Scientist: Which surface does this nanobody cover on its target, a putative bacterial transcriptional regulator?

The target sequence is: MGSVNNKLRYYRRIKDLTQDELGAALDVTRHTILAIEKRKYEPSIALALKIASFFGVPVEEMFFLEDGEEDDQCSD

The starting nanobody is: EVQLVESGGGLVQPGRSLTLSCAASGFTIRGMFLGWYRQAPGKQRELVAAIYLETRYAADSVKGRFTISRDNAKNSIYLQMNSLRPEDTALYYCAAFDLPIHQRYWGQGTQVTVSS

The two are predicted to dock like this:
């Protein structure tokens, strides 16, 4: 059901950061970073903005809806 | 020309305190991700404490005992270590990470030994 996708793992790995280091920068645990990367946790808007700002990218580049169109089940 | 130089390590008894200092030269630490790492013999290097912008971090193993700080005017990073334990024995490194240019700077390390 996670409709929000993200590129957190991609950007973290490009910057050669461990999950511990990224968590430290964002004031969250490494388990929170892992959960976001695996799409088991959708961050608050405040955290999403902090993440995007940390990597210097627009928030919509970091976090985005899985599909731009409403799928069939969404309109029910 | 570009250096991080740690100091303040030494031999201390359990329960005592120690302050590590890290002086940066050749670049400014302002706005960088700043961290203290440690490596005990036979173990992987681990992040112990970090400061980025207004947020400070300490690993669970040292939370409440170790505090990182920075002084932008002196271009220096500090680690206050209280209530030291033998398991804190390690080589301690400071590091600075400049995200915009993808640059990491490391010090050469200062030894902290906690022993009765």
């Amino acid at each position: 059901m996670g409709s929000v996708n993200n590129k957190l793992r991609y950007y973290r790995r490009i910057k050669d950061l461990t999950q511990d280091e990224l968590g430290a920068a964002l004031d969250v645990t490494r388990h929170t970073i892992l959960a976001i990367e695996k799409r088991k946790y959708e961050p608050s808007i405040a955290l999403a903005l902090k993440i995007a700002s940390f990597f210097g990218v627009p928030v919509e580049e970091m976090f985005f809806l899985e599909d731009g169109e409403e799928d069939d089940q969404c309109s029910d | 020309e570009v250096q991080l130089v740690e100091s303040g390590g030494g031999l201390v008894q359990p329960g005592r305190s120690l302050t590590l200092s890290c002086a940066a030269s050749g670049f400014t630490i302002r706005g960088m991700f700043l961290g203290w790492y440690r490596q005990a013999p036979g173990k992987q290097r681990e992040l112990v404490a970090a400061i980025y912008l207004e947020t400070r971090y300490a690993a669970d193993s040292v939370k409440g005992r170790f505090t990182i700080s920075r002084d932008n005017a002196k271009n220096s990073i500090y680690l206050q270590m209280n209530s030291l334990r033998p398991e804190d024995t390690a080589l301690y490194y400071c590091a600075a990470f400049d995200l915009p240019i993808h640059q990491r700077y490391w010090g050469q390390g200062t030894q902290v030994t906690v022993s009765s």

Colleague: It covers a largely helical patch that mixes charged residues, including Lys15, Asp16 and Glu21, with nonpolar ones, including Leu17, Ala24, Ala25 and Phe54. All the structures and binding effects here come from computational prediction, not from laboratory measurement. Residues are numbered sequentially along each chain, not by an antibody scheme.

Scientist: What does Tyr52Met + Tyr57Ile do in the binder's CDR2?

Colleague: It comes out behind the start in the prediction. Tyr52 originally rests against the target's Ala25 and Phe54, and Tyr57 against its Ala24. The variant cannot be placed reliably. Flat rings may cover this surface better than aliphatic chains, though the two changes cannot be judged separately.

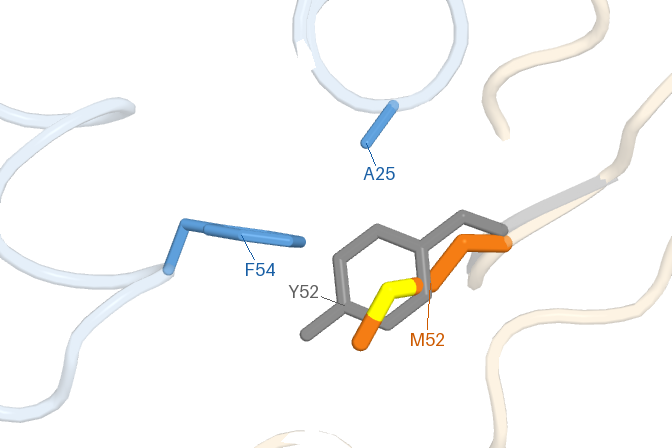
Tyr52Met near the target's Ala25 and Phe54, with the old side chain gray, the new one orange and target residues blue. Only one of the repeated predictions is pictured each time, with dashes for its possible hydrogen bonds; the text counts only contacts that most of the models share.

Scientist: And Phe33Arg, in CDR1?

Colleague: That is predicted to bind more weakly than the start. Phe33 lies across the target's Glu21, Ala24 and Ala25. Arginine could in principle pair with the glutamate, but no dependable arrangement emerges, perhaps because a flexible, charged chain covers the alanines poorly.

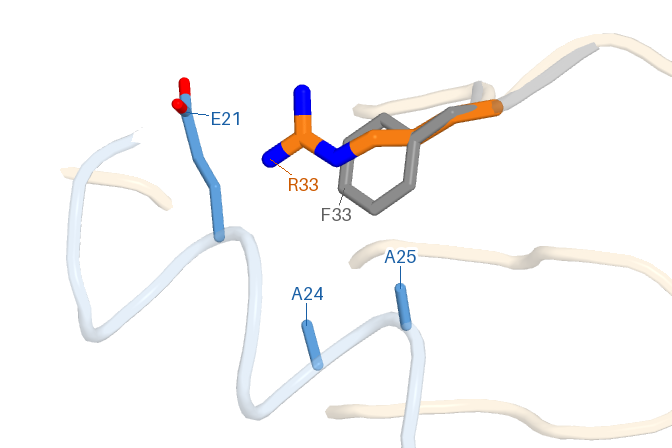
Phe33Arg beside the target's Glu21, Ala24 and Ala25.

Scientist: How about Tyr52Phe + Arg104Ser?

Colleague: The modelled interface deteriorates, and the binder's position becomes uncertain. In the start, Arg104 of CDR3 hydrogen-bonds to the target's Asp16 backbone and forms a salt bridge with its Glu21. Phenylalanine keeps the ring at 52, whereas serine gives up both reach and charge, so I suspect the latter change, without proof.

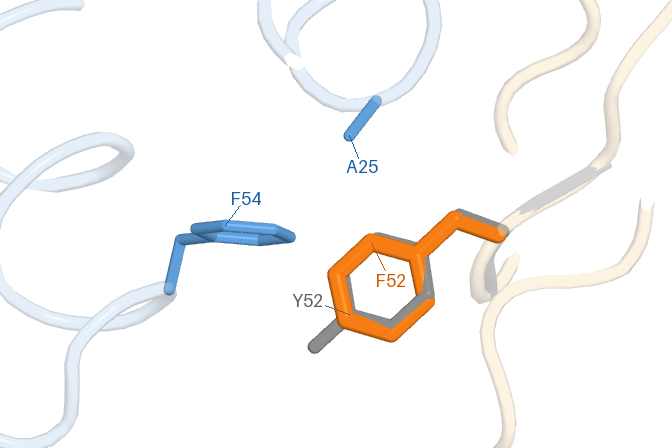
Tyr52Phe with the target's Ala25 and Phe54.

Scientist: What happens with Phe97Val + His102Glu, both in CDR3?

Colleague: The pair is predicted to destabilize the complex. Phe97 contacts the target's Lys15 and Leu17, while His102 touches its Ile14 and Lys15 and hydrogen-bonds to the Ile14 backbone. The new contacts are too uncertain to read, but removing both rings plausibly leaves that stretch less well covered.

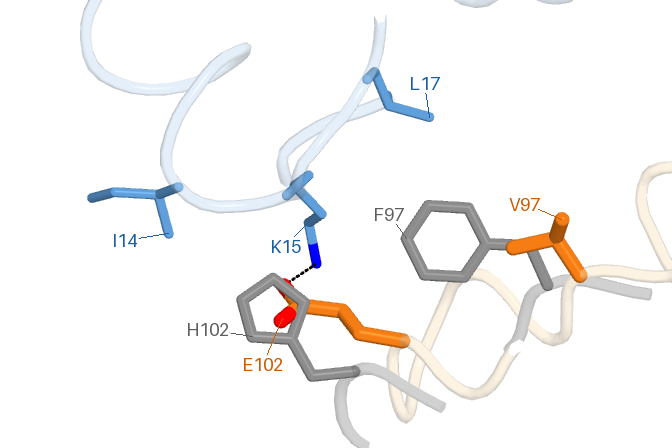
Phe97Val + His102Glu around the target's Ile14, Lys15 and Leu17.

Scientist: And Thr55Ser + His102Met?

Colleague: It comes out about level, so the start remains the best design so far. Ser55 in CDR2 keeps threonine's contact with the target's Asp27. Met102 still meets the target's Lys15 but loses Ile14, hydrogen bond included, while the binder's framework Leu47 gains contact with the target's Asp20. That bond seems dispensable, or its loss is offset.

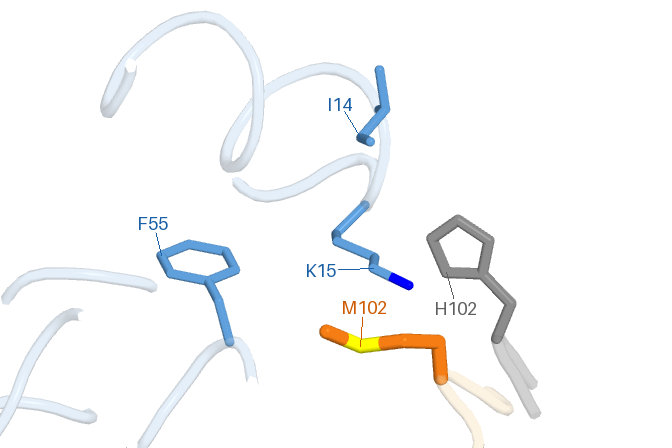
His102Met with the target's Ile14, Lys15 and Phe55.

Scientist: What does Phe33His give?

Colleague: Weaker predicted binding than the start. Histidine keeps a ring where phenylalanine covered the target's Glu21, Ala24 and Ala25, yet the binder finds no convincing placement. This ring is probably too small or too polar for the spot.

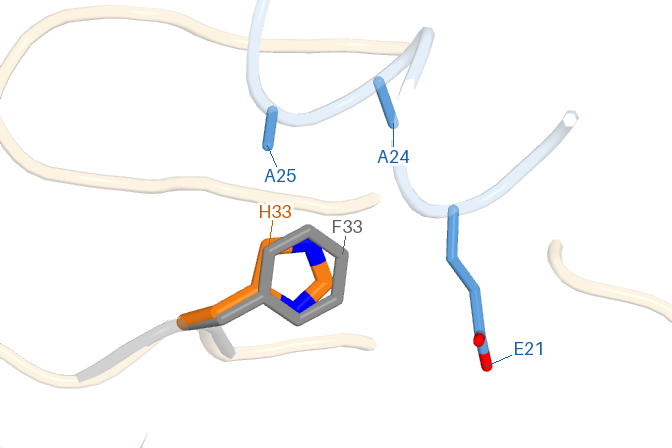
Phe33His next to the target's Glu21, Ala24 and Ala25.

Scientist: How does Tyr52Ile + Arg104Asn fare?

Colleague: It falls behind in the prediction, with no trustworthy geometry. Isoleucine removes the ring beside the target's Phe54, and neutral asparagine cannot form a salt bridge with its Glu21. Either loss could be responsible.

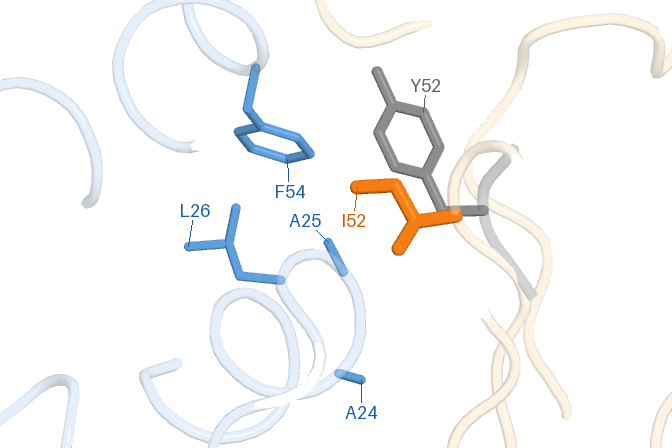
Tyr52Ile among the target's Ala24, Ala25, Leu26 and Phe54.

Scientist: What about Leu99Ile, in CDR3?

Colleague: It is predicted to bind more tightly and becomes the best design so far. Leu99 hydrogen-bonded through the backbone to the target's Lys15 and touched its Phe54. Ile99 lacks that bond in this model but nestles against Lys15, Leu17 and Phe54 together. Branching nearer the backbone apparently fits this nonpolar cluster better here.

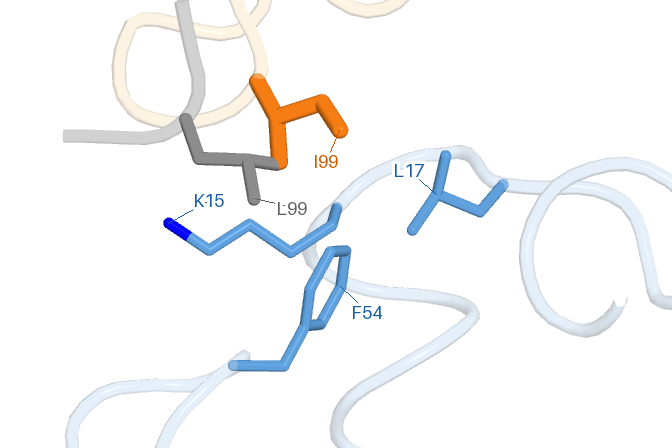
Leu99Ile with the target's Lys15, Leu17 and Phe54.

Scientist: With Ile99 carried forward, what does His102Val do?

Colleague: The modelled interface deteriorates, so histidine stays. His102 leans on the target's Lys15, which valine only grazes. Elsewhere, the binder's Tyr37, Phe97 and Pro100 gain contact with the target's Glu21, Phe54 and Gly56, respectively, while its Phe33 loses Glu21 and its Tyr52 loses Phe54. The losses in this rearrangement seem to outweigh the gains.

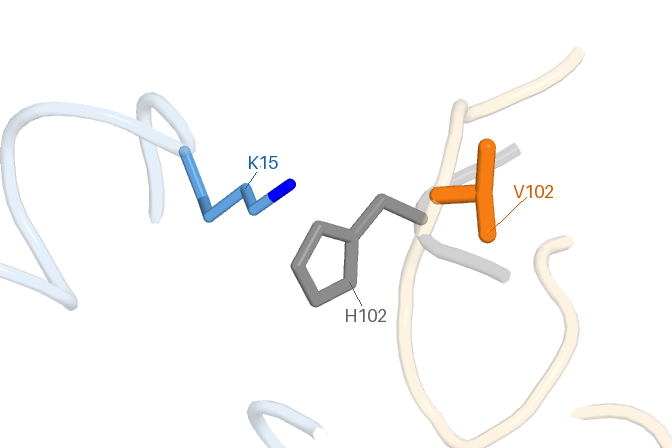
His102Val beside the target's Lys15.

Scientist: And Tyr52Thr?

Colleague: It comes out behind the Ile99 design in the prediction. No reliable complex emerges, but this change isolates position 52. Threonine is probably too short to span the target's Ala25 and Phe54 as tyrosine does.

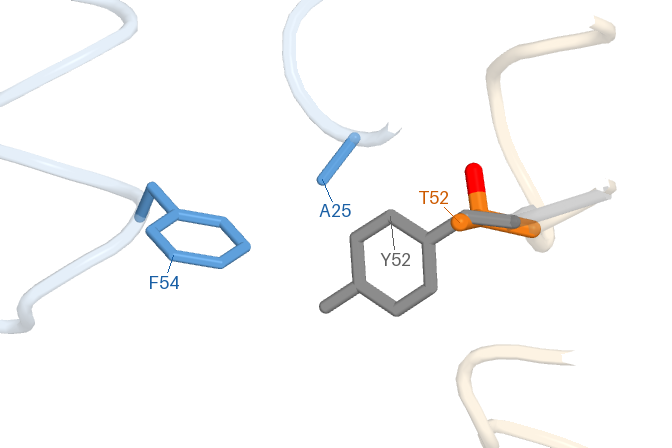
Tyr52Thr near the target's Ala25 and Phe54.

Scientist: What is the effect of Phe33Ile?

Colleague: It is predicted to bind far more weakly. Phenylalanine's contacts with the target's Glu21, Ala24 and Ala25 give way to an unresolved interface. Taken with arginine and histidine, this suggests that position 33 needs a broad, nonpolar ring, and that hydrophobicity alone is insufficient.

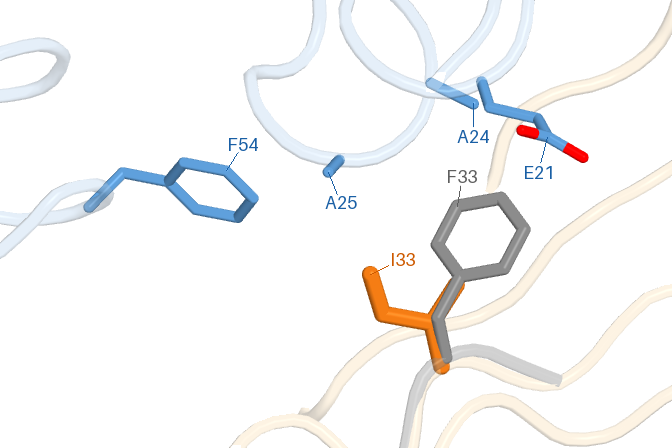
Phe33Ile with the target's Glu21, Ala24, Ala25 and Phe54.

Scientist: How does Phe97Leu + Pro100Glu compare?

Colleague: The prediction is essentially unchanged, and neither change is kept. Leu97 only brushes the target's Leu17, where phenylalanine made fuller contact. Glu100, also in CDR3, hardly reaches the target's Lys15, much like proline. The contacts do not explain why looser packing costs nothing overall.

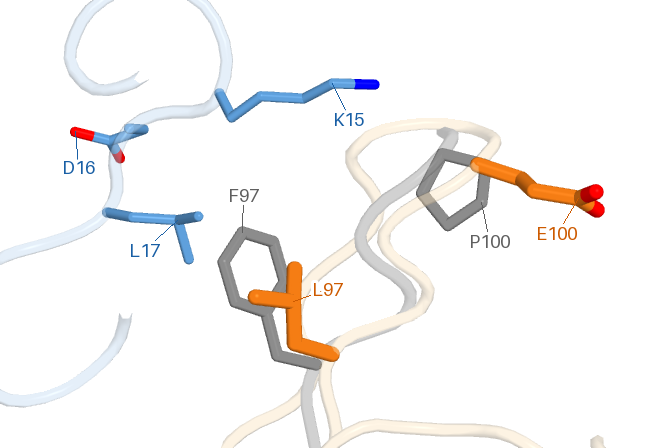
Phe97Leu + Pro100Glu around the target's Lys15, Asp16 and Leu17.

Scientist: And Pro100Glu + His102Val?

Colleague: That comes out far ahead in the prediction, and both changes join Ile99 in the best design so far. Where proline scarcely met the target's Lys15, Glu100 makes a backbone hydrogen bond to it. Val102 sits against that lysine, as histidine did, and the binder's Phe97 gains contact with the target's Asp16.

Scientist: How does that square with the earlier variants containing those changes?

Colleague: Their effects seem to depend on context. Valine alone fell behind, so adding Glu100 makes the difference, yet Glu100 brought no gain alongside Leu97 and His102. Replacing proline frees the backbone and supplies an amide hydrogen, which may let the loop settle in a way that suits valine. Negative charge near lysine could help too, although no salt bridge appears.

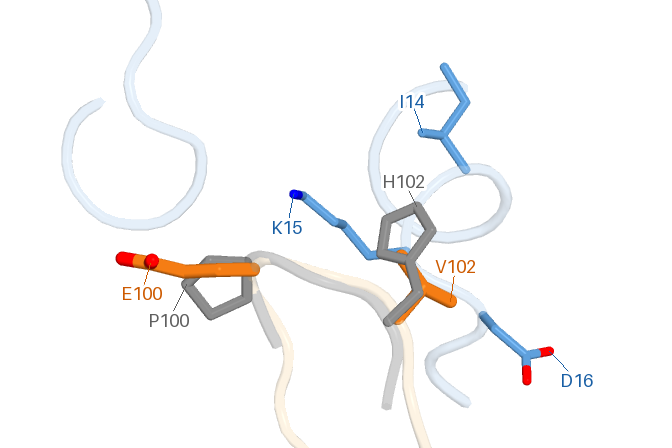
Pro100Glu + His102Val by the target's Ile14, Lys15 and Asp16.

Scientist: From there, what does Phe33His + Ala50Leu do?

Colleague: It is predicted to destabilize the complex greatly, leaving no clear binding mode. Histidine at 33 was already unfavorable alone. Ala50, in CDR2, only skims the target's Ala24, and leucine might crowd that space, but its own effect is unknown.

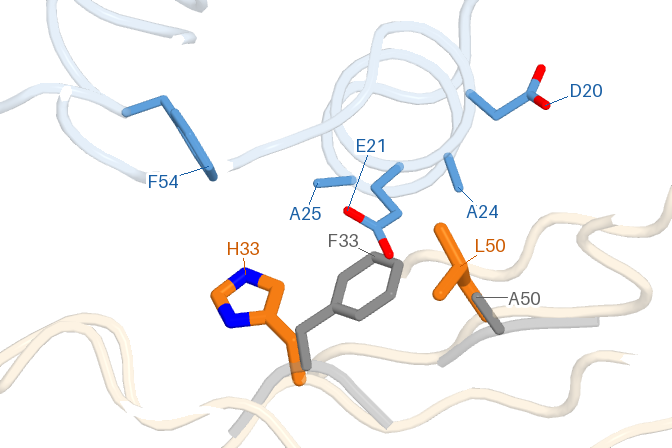
Phe33His + Ala50Leu with the target's Asp20, Glu21, Ala24, Ala25 and Phe54.

Scientist: What about Thr55Asn + Arg104Glu?

Colleague: The modelled interface deteriorates sharply. In the best design so far, Thr55 touches the target's Asp27, and Arg104 forms salt bridges with its Asp16 and Glu21, besides bonding to the Asp16 backbone. The variant's placement is doubtful. Repulsion between Glu104 and those two acids is a likely cause, though Asn55 may contribute.

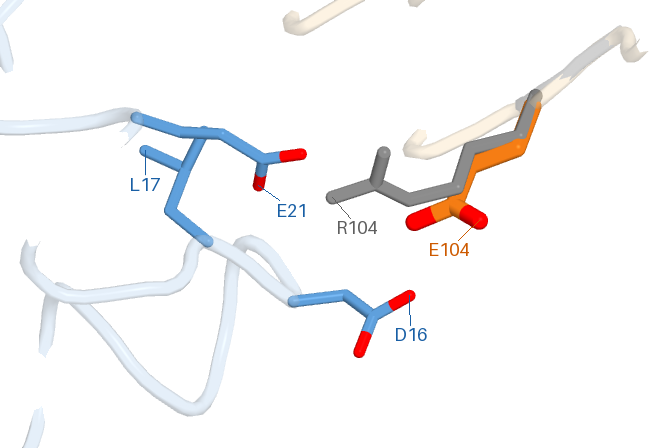
Arg104Glu near the target's Asp16, Leu17 and Glu21.

Scientist: And Ile99Leu, restoring the starting residue?

Colleague: Predicted binding is about the same, so Ile99 stays. Both residues now make the backbone hydrogen bond to the target's Lys15 and touch its Leu17 and Phe54, although leucine loses the packing against Lys15. With Glu100 and Val102 present, the branching seems to matter less.

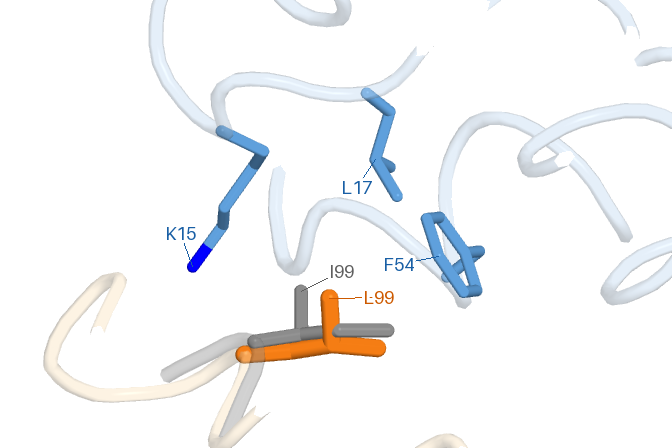
Ile99Leu beside the target's Lys15, Leu17 and Phe54.

Scientist: What happens with Val102Tyr?

Colleague: It lands far behind in the prediction. Tyrosine keeps valine's contact with the target's Lys15 and adds its Ile14, but the binder's Ile99 loses the target's Leu17. The bulky ring may displace the loop, trading a valuable nonpolar contact for a less useful one.

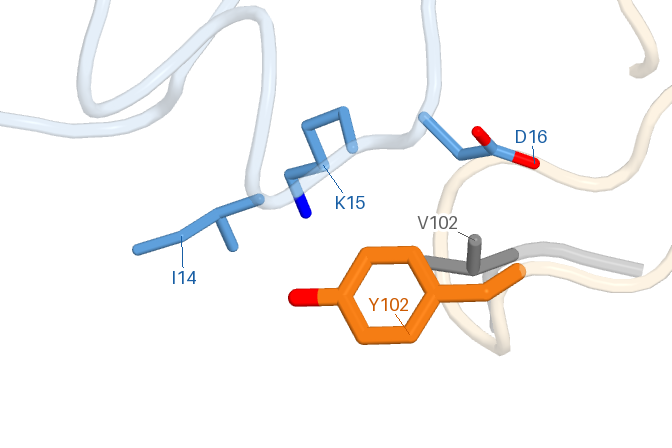
Val102Tyr with the target's Ile14, Lys15 and Asp16.

Scientist: How does Phe33Tyr + Arg104Asn fare?

Colleague: This variant is predicted to bind much more weakly, and its position on the target is unsettled. Tyrosine adds a hydroxyl to the ring covering the target's Ala24 and Ala25, while asparagine forfeits the salt bridges to its Asp16 and Glu21. Their shares of the loss cannot be separated.

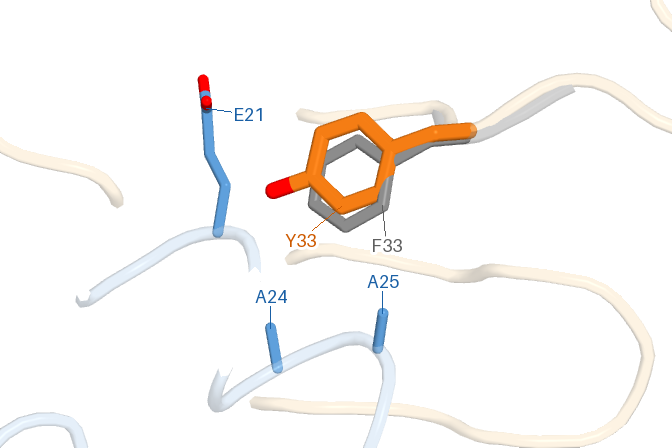
Phe33Tyr near the target's Glu21, Ala24 and Ala25.

Scientist: Which design is best overall?

Colleague: The one carrying Leu99Ile + Pro100Glu + His102Val. It comes out far ahead of the start in the prediction, with moderate confidence in its modelled interface.

Its sequence is: EVQLVESGGGLVQPGRSLTLSCAASGFTIRGMFLGWYRQAPGKQRELVAAIYLETRYAADSVKGRFTISRDNAKNSIYLQMNSLRPEDTALYYCAAFDIEIVQRYWGQGTQVTVSS

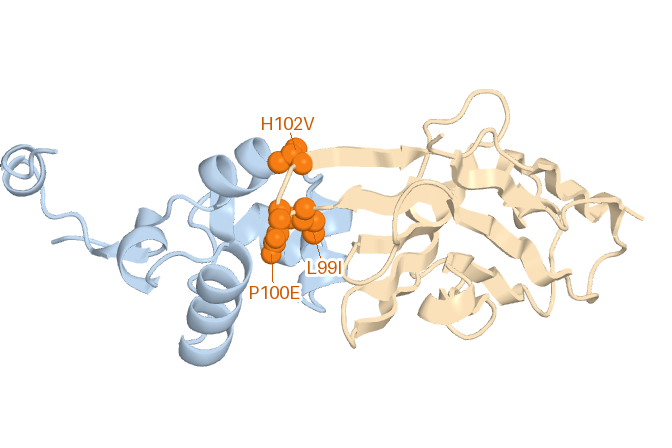
The whole final complex, with the target pale blue, the binder pale orange and side chains that differ from the start as orange spheres.

Scientist: So what does this target want from a binder?

Colleague: The predictions favor aromatic cover over the target's Ala24, Ala25 and Phe54, supplied by the binder's Phe33, Tyr52 and Tyr57. Single changes support the first two. They also favor a long, positive side chain, Arg104, facing the target's Asp16 and Glu21, although every replacement there came with a second change. The framework takes part as well, with Tyr37 hydrogen-bonding to the target's Glu21 and Leu47 lying against its Asp20 and Glu21.

Around the target's Lys15 and Leu17, they favor a CDR3 with isoleucine or leucine at 99 and with Glu100 and Val102 together, while Phe97 covers the target's Asp16 and Leu17. They argue against charged, polar or aliphatic replacements at binder position 33, a short side chain at 52, losing the positive charge at 104, and tyrosine in place of Val102. Neighboring loop changes are best judged in combination, since a residue that falls behind alone can belong to the best predicted design.